The antibody covers a patch on a DUF4325 domain-containing protein from Pasteurellaceae, made up of two helical stretches, the loop between them, and neighboring strand and loop residues. All structures here are computed, and each change in binding is a model's assessment of a predicted interface, not a measurement.

Target: MTILYVKDFSTTPGARYRHLGKASGEEFRDDVLVPEFEKNKNLIVNLDGVRGYGSSFLDEAFAGLVRLNKFSEDEIKTLVSNIQSTNQSWITELTGYVNDALSAEGSEGK

Starting antibody variable domains: VH: QVQLQQPGAELVQPGTSVRLSCKASGYTFTDANMHWVKQRPGQGLEWIGEIFPILDLINYNEKFKTKATLTVDKSSSTAYMQLSSLTSEDSAVYYCTRVVWSTPASTYWGQGTLVTVSA VL: DIQMTQSPASLSASVGETVTITCRASGNIGNFLAWYQQKQGKSPQLLVYNADNLADGVPSRFSGSESGTQYSLKINSLQPEDFGSYYCQHSLVRMMTFGSGTKLELK

Computed backbone of the complex, before any changes:
């Protein structure tokens, strides 16, 4: 059983993209989250122990998985269902971004 | 205050179906997951499955995959479980219970619905 | 699937005694283990989550512990209200499995 702690990547998660600064959502997604999720589709991601999350980080890290078109909807929903945090607002926020991205993948009217 | 309201009893005939309800109040329905648990008289607890209302994701215990169907009505904050092809083995108390992602695990359980499948 | 082997099935004890109930997981579940108490005719109530964290309002005479794949619930100095049934349950996402239960009865 593998728990991926975001605090081990950074205690101060950054902006959306690599070129905008350190510890970005893109960096976390591509360098940490995707490789670990490929190894284990029952991966648990723990969000605690960081200063806070910007909306752009959460969106790129988690809803960005949808936009990669690399994983099925069921796989992504399973990953989100396994996220742990004592902060419900972070889970509610990122789940909203994931749901929005899933809806957009089903619609070409973007 | 969190409450999960279940009907007290259902008397049903073998071979029929029944739909059990669990009406939630005192919290935002999509902030937590709903689980269903079976307990036959004098026996232990069996997990049936869960539904994640915010994700529309359902996970079943393999044992119950063809017996139970879980649904939610978000507008009424109500979870449902339909039991099909009822037999005497289905006579039990069925609980709904709320679990949040953030642990601690939920301390809120419905009072249970006693389903009696009469011959 | 991960199985939970709970023991003993029943246990008789006197008020003031200390008892221990155990569950063994057939695989690694980490600290994703909860303990519930169920009194006759009532819904289960959470006692311990994440193996060793007491739920709100649970007296400190209850404690949980883990060693490898073995998990224990200890009740120090039993009180009259502690008699009833106890269940372990792994809370690993995707599957929730209860132990078979332990009936704790007054000797």
């Amino acid at each position: 059983m593998t728990i991926l702690y975001v605090k081990d990547f950074s205690t101060t998660p950054g902006a959306r993209y690599r070129h905008l600064g350190k510890a970005s959502g893109e960096e976390f997604r591509d360098d940490v989250l995707v490789p670990e999720f490929e190894k284990n589709k029952n991966l648990i991601v723990n969000l605690d122990g960081v200063r806070g999350y910007g909306s752009s980080f959460l969106d790129e890290a988690f809803a960005g998985l949808v936009r990669l078109n690399k994983f099925s909807e069921d796989e992504i929903k399973t990953l989100v269902s396994n996220i742990q945090s004592t902060n419900q607002s972070w889970i509610t926020e990122l789940t909203g971004y994931v749901n929005d991205a899933l809806s957009a993948e089903g619609s070409e009217g973007k | 205050q969190v409450q999960l309201q279940q009907p007290g009893a259902e008397l049903v005939q073998p071979g029929t179906s029944v739909r059990l309800s669990c009406k939630a109040s005192g919290y935002t329905f999509t902030d937590a997951n709903m689980h269903w648990v079976k307990q036959r008289p004098g026996q232990g607890l069996e997990w049936i499955g869960e539904i994640f209302p915010i994700l529309d994701l359902i996970n079943y215990n393999e044992k119950f995959k063809t017996k139970a169907t879980l649904t939610v009505d978000k507008s009424s904050s109500t979870a449902y479980m339909q039991l099909s092809s009822l037999t005497s083995e289905d006579s039990a108390v069925y609980y709904c219970t709320r679990v949040v992602w953030s642990t601690p695990a939920s301390t809120y359980w419905g009072q249970g619905t006693l389903v009696t499948v009469s011959a | 699937d991960i199985q939970m082997t709970q023991s003993p099935a029943s246990l008789s004890a006197s008020v003031g005694e200390t008892v221990t109930i155990t569950c063994r997981a057939s695989g690694n579940i980490g600290n994703f283990l909860a303990w519930y108490q169920q009194k006759q005719g009532k819904s289960p109530q959470l006692l311990v989550y994440n193996a060793d964290n007491l739920a709100d309002g649970v007296p400190s005479r209850f404690s949980g512990s883990e060693s490898g794949t073995q998990y224990s619930l200890k009740i120090n100095s039993l009180q009259p209200e502690d008699f009833g049934s106890y269940y372990c349950q792994h809370s690993l996402v995707r599957m929730m499995t209860f132990g078979s239960g332990t009936k704790l009865e007054l000797k």

Numbering runs sequentially along each chain. Heavy-chain F52, I54, L55 and L57 lie against the target's helices at K77, V80, S81 and T95, while heavy-chain W101 and S102 meet target I91 and T86. Light-chain F32 and L92 cover the region around target M1 and I44, and light-chain R94 reaches target T78 and S81. Each round alters the parent, the best design so far.

## Round 1

With heavy-chain W101D + light-chain R94H, the antibody is predicted to bind more weakly. In the parent, the tryptophan rests on target I91, and the arginine touches T78 and hydrogen-bonds to S81. The variant cannot be placed reliably. Aspartate seems a poor partner for isoleucine, but either swap could be responsible.

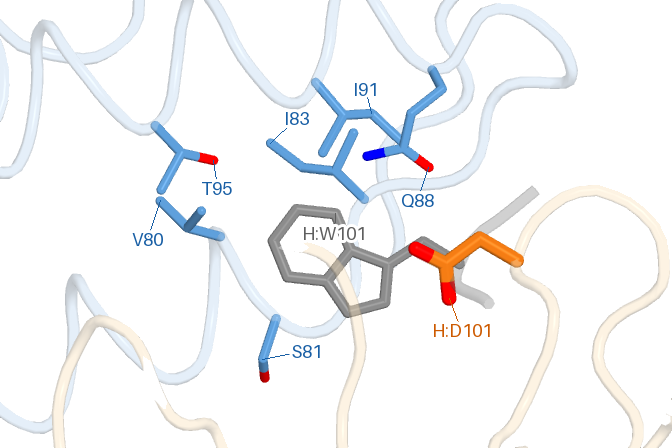
Heavy-chain W101D on the parent's pose near target V80, I83 and I91, with the old side chain gray, the new orange and target residues blue. In every panel, a dashed line is a polar contact in that particular model; the discussion ignores those that don't recur across predictions.

## Round 2

Heavy-chain S102N + P104K + light-chain L92V improves predicted binding. Where proline made no steady contact, the long lysine hydrogen-bonds to the backbone of target S81, a plausible source of the gain. Asparagine keeps serine's contact with target T86. The shorter valine retains target M1 but loses I44, and light-chain F32 loses target I3. All three swaps carry forward.

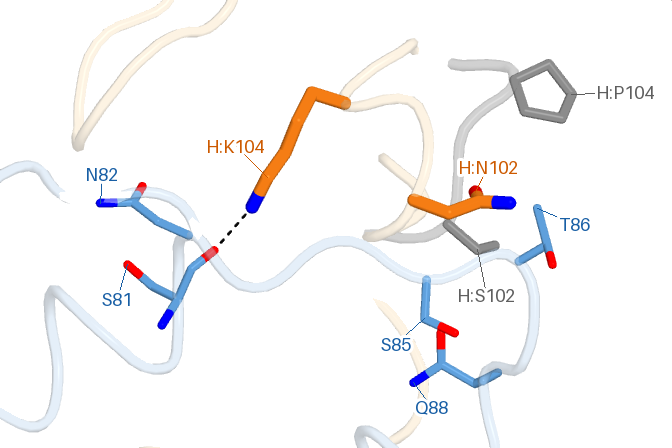
Heavy-chain S102N + P104K beside target S81, N82 and T86.

## Round 3

Heavy-chain F52Y + L55Y + light-chain R94G greatly reduces predicted binding, leaving no dependable pose. In the parent, heavy-chain F52 touches target S81, and heavy-chain L55 nestles against V80, S81 and T95 with a backbone hydrogen bond to K77. Tyrosines may crowd this helical surface, while glycine removes the side chain that meets target T78.

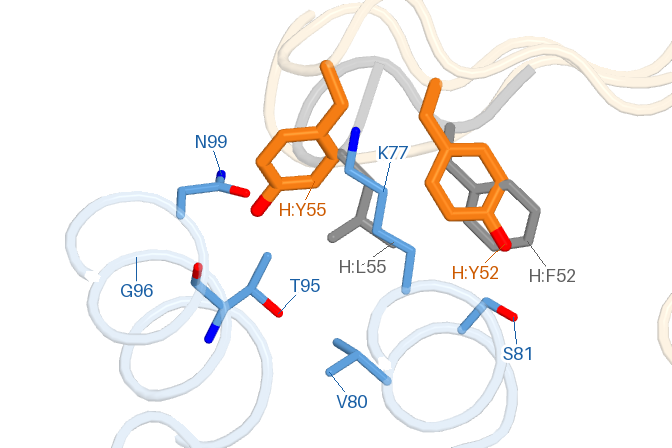
Heavy-chain F52Y + L55Y on the parent's pose near target K77, V80, S81 and T95.

## Round 4

The light-chain F32Y + V93P variant is predicted to bind more tightly. Tyrosine keeps the ring against target Q84 and adds a hydrogen bond to it. Proline extends valine's contact with target N42 to I44 and N82, and may stiffen its loop. Heavy-chain W101 also picks up target V80. Either swap may contribute, and both enter the parent.

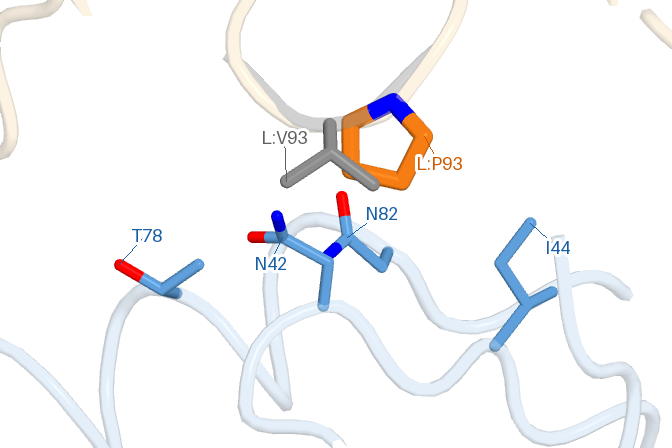
Light-chain V93P beside target N42, I44 and N82.

## Round 5

Predicted binding is sharply reduced by heavy-chain L57F + W101D + light-chain G30Y, and the pose becomes uncertain. The parent's tryptophan touches target V80, S81 and I91 and hydrogen-bonds to the I83 backbone, a span aspartate is unlikely to cover. The other swaps add bulk beside target K77 and M1.

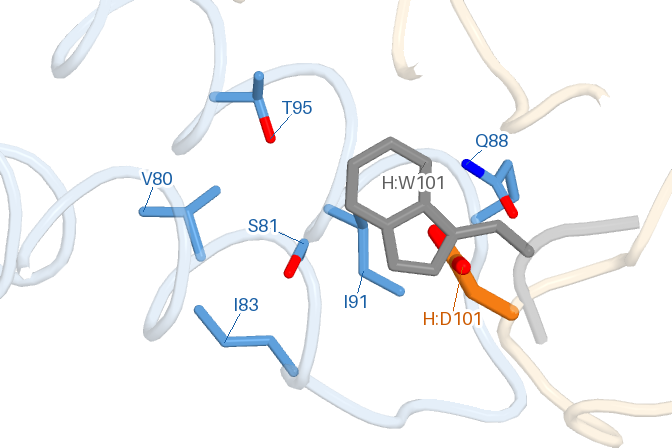
Heavy-chain W101D near target V80, S81, I83 and I91.

## Round 6

Heavy-chain W101D + light-chain R94K is predicted to bind much more weakly, with no trustworthy pose. Lysine preserves arginine's charge beside target T78, so suspicion falls mainly on replacing the large ring with a small acid.

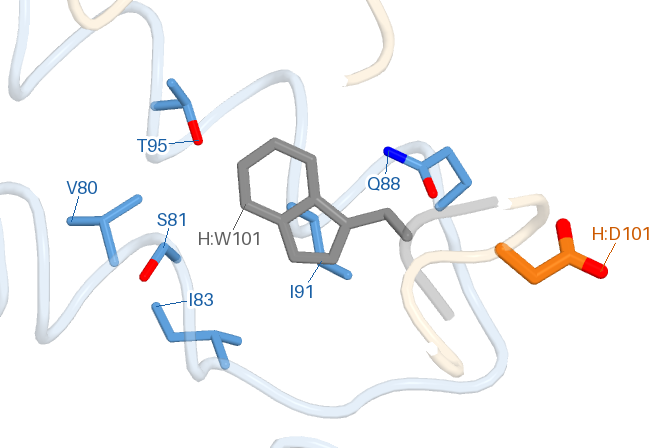
Heavy-chain W101D on the parent's pose near target V80, I83 and I91.

## Round 7

For heavy-chain L57F + W101D, predicted binding is greatly reduced. The contacts given up or altered are leucine's with target K77 and tryptophan's around I91, and no clear arrangement emerges. The light-chain swap in round 5 is therefore not needed for a large loss.

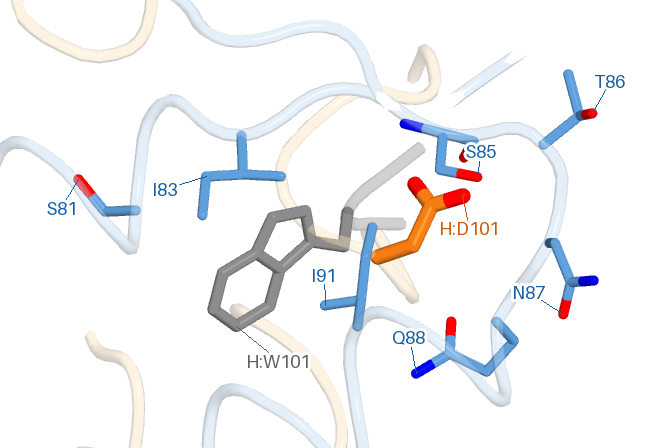
Heavy-chain W101D near target I83, S85, Q88 and I91.

## Round 8

Heavy-chain L57K + N102R + light-chain N28D strongly reduces predicted binding. The leucine lies against target K77, where a lysine could be repelled. The heavy-chain asparagine only grazes target S85, T86 and Q88, and the light-chain one only grazes M1. Without a reliable pose, the three new charges cannot be judged separately.

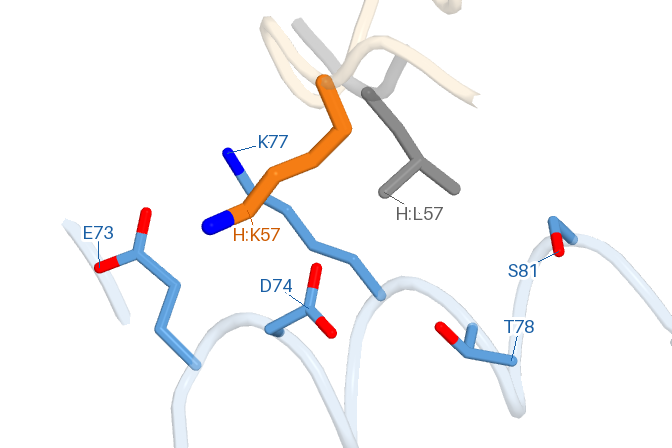
Heavy-chain L57K on the parent's pose near target E73, D74 and K77.

## Round 9

With heavy-chain L55Y + light-chain Y32F + R94F, the antibody is predicted to bind far more weakly, and its placement is unresolved. Phenylalanine lacks the hydroxyl for tyrosine's hydrogen bond to target Q84. Rings also replace the leucine against target V80 and the arginine against T78, possibly crowding both sites.

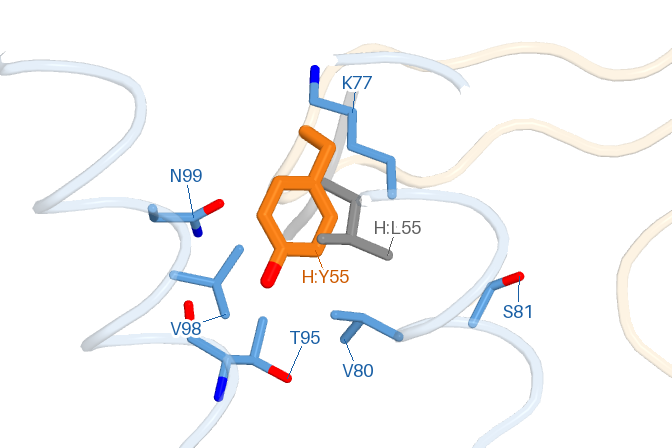
Heavy-chain L55Y on the parent's pose near target K77, V80 and T95.

## Round 10

Heavy-chain V100T + W101D leaves predicted binding much reduced. The valine has no steady target contact, whereas the tryptophan reaches from target V80 to I91. Again the model finds no convincing pose.

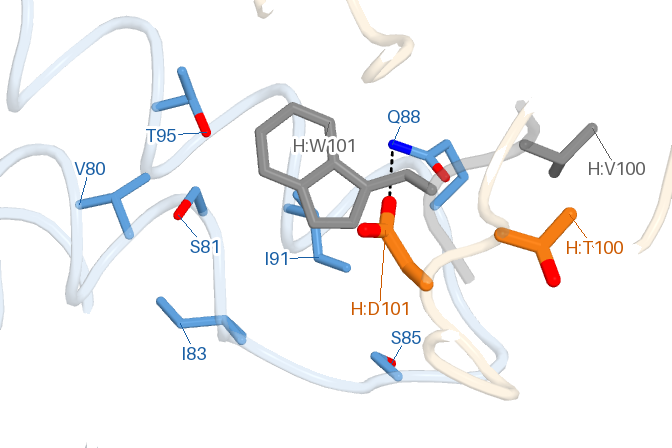
Heavy-chain V100T + W101D near target V80, I83, Q88 and I91.

## Round 11

Heavy-chain V100T alone is predicted to bind more tightly, and it carries forward. Neither valine nor the similarly shaped threonine touches the target steadily, so contacts do not explain the gain. The comparison does trace the loss in round 10 to heavy-chain W101D.

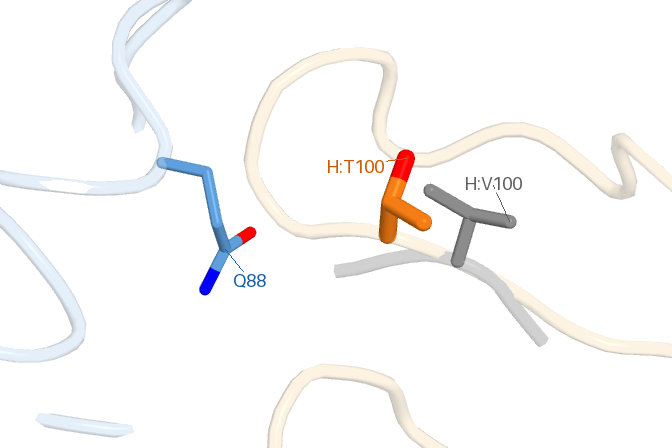
Heavy-chain V100T with target Q88.

## Round 12

Predicted binding is greatly reduced with heavy-chain W101D + N102F. The parent's tryptophan and asparagine lie against target I91 and T86, and the variant has no dependable pose. A ring one position along evidently does not compensate for the missing tryptophan.

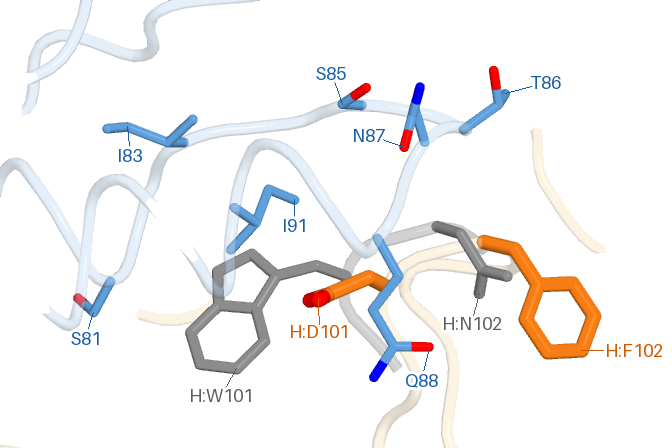
Heavy-chain W101D + N102F near target S85, T86, Q88 and I91.

## Round 13

Heavy-chain L57I + light-chain I29L is predicted to bind more weakly. The new isoleucine keeps target K77 and adds V80, while the new leucine just brushes M1 and Q84. Nearby contacts shift: heavy-chain F52 trades target S81 for T95, heavy-chain L55 gains V98, and heavy-chain I54 moves from T95 to N99 but loses its backbone hydrogen bond there. Altered side-chain branching may unsettle the loop's fit.

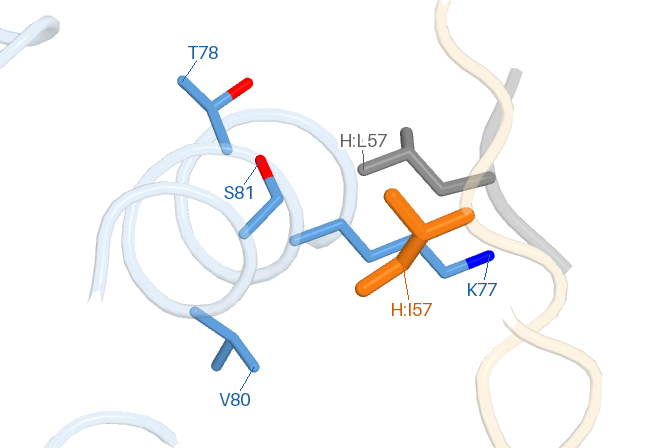
Heavy-chain L57I beside target K77, V80 and S81.

## Round 14

Heavy-chain F52L + W101K + light-chain G30I is predicted to bind far more weakly, with no reliable pose. The swaps remove rings from target S81 and I91 and add bulk near M1. Lysine, like aspartate, probably suits the nonpolar I91 site poorly, though its effect is not isolated.

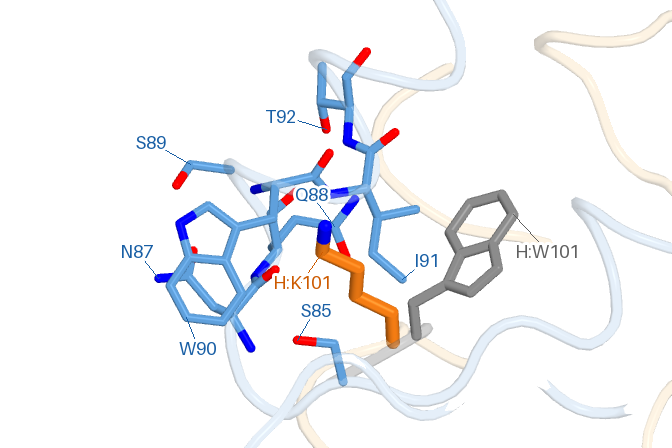
Heavy-chain W101K on the parent's pose near target Q88, I91 and T92.

## Round 15

Heavy-chain N102R on its own greatly reduces predicted binding. Arginine touches target T86 just as asparagine does, and light-chain R94 even gains a hydrogen bond to target T78, so contacts do not explain the loss. The site may prefer a small neutral residue, and this swap could also contribute to the result in round 8.

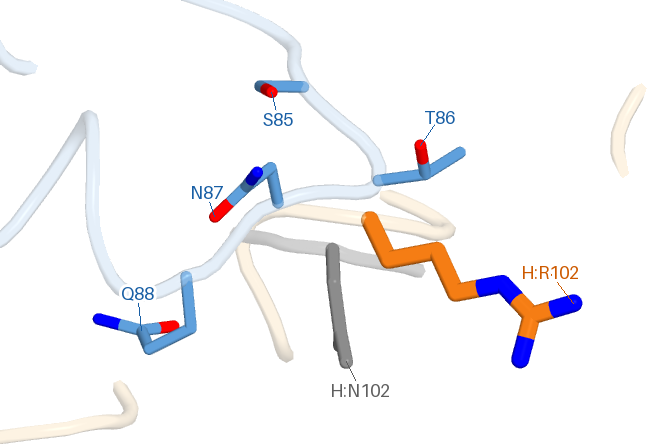
Heavy-chain N102R beside target S85, T86 and Q88.

## Round 16

With light-chain S91Y + R94H, predicted binding is improved, and both swaps are kept. Histidine preserves arginine's contact with target T78, while tyrosine, like serine, makes no steady target contact. The contacts reveal no cause, although the new ring might support its loop. Histidine's acceptance here points to heavy-chain W101D as the likelier problem in round 1.

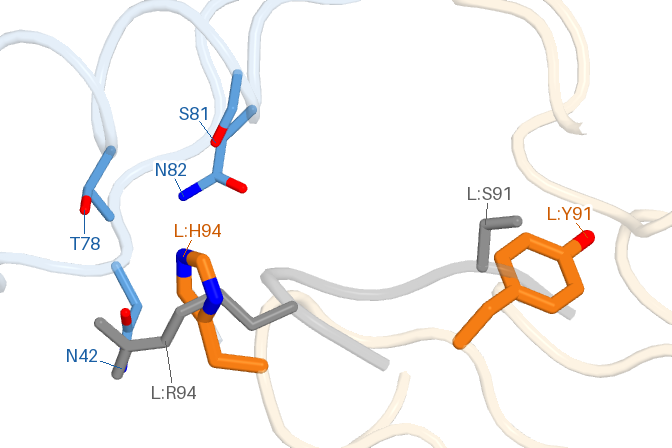
Light-chain S91Y + R94H near target N42, T78, S81 and N82.

## Round 17

Heavy-chain D31N + T100N + light-chain H94K reduces predicted binding. Lysine keeps target T78 and adds a salt bridge to D74, but heavy-chain N31 only grazes target Q88, and heavy-chain N100 still makes no steady contact. Heavy-chain N102 exchanges its packing on target T86 for a hydrogen bond to the S85 backbone. Heavy-chain K104 loses target Q84 and its hydrogen bond to the I83 backbone. These losses may outweigh the salt bridge.

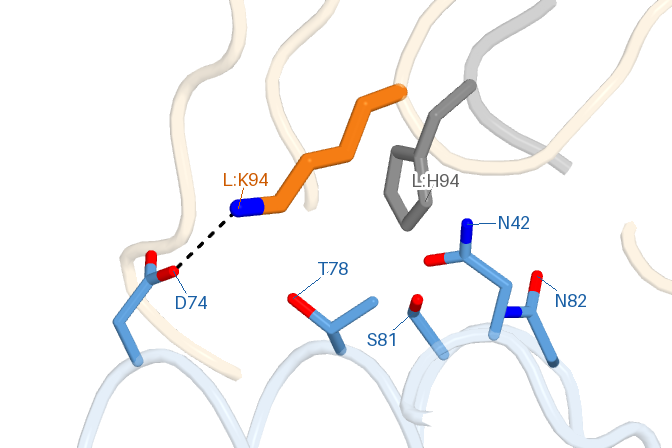
Light-chain H94K beside target D74, T78 and S81.

## What the predictions favor

The best design comes from round 16 and carries heavy-chain V100T + S102N + P104K and light-chain F32Y + S91Y + L92V + V93P + R94H. It is predicted to bind much more tightly than the starting antibody, with moderate confidence in its interface.

Final sequences: VH: QVQLQQPGAELVQPGTSVRLSCKASGYTFTDANMHWVKQRPGQGLEWIGEIFPILDLINYNEKFKTKATLTVDKSSSTAYMQLSSLTSEDSAVYYCTRVTWNTKASTYWGQGTLVTVSA VL: DIQMTQSPASLSASVGETVTITCRASGNIGNYLAWYQQKQGKSPQLLVYNADNLADGVPSRFSGSESGTQYSLKINSLQPEDFGSYYCQHYVPHMMTFGSGTKLELK

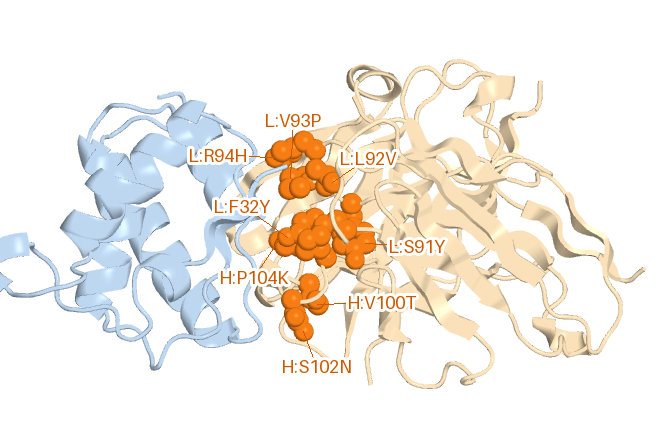
The final complex, with the target pale blue, the antibody pale orange and side chains that differ from the start as orange spheres.

The predictions favor a nonpolar core, with heavy-chain W101 against target I83 and I91, and heavy-chain F52, I54, L55 and L57 along the helices. Around it they favor well-placed polar groups: heavy-chain K104 bonding to the target's S81 and I83 backbone, light-chain Y32 bonding to target Q84, and a small neutral residue at heavy-chain 102 beside target T86. Light-chain P93 covers target I44 and N82, and light-chain H94 meets target T78. Most of these preferences rest on combined swaps, whereas threonine at heavy-chain 100 helps alone, without steady contact.

The clearest things to avoid are aspartate at heavy-chain 101 and arginine at heavy-chain 102. Every variant altering heavy-chain 52, 55 or 57 is also predicted to bind more weakly, though none is tested singly. An added hydrogen bond or salt bridge does not by itself ensure tighter predicted binding.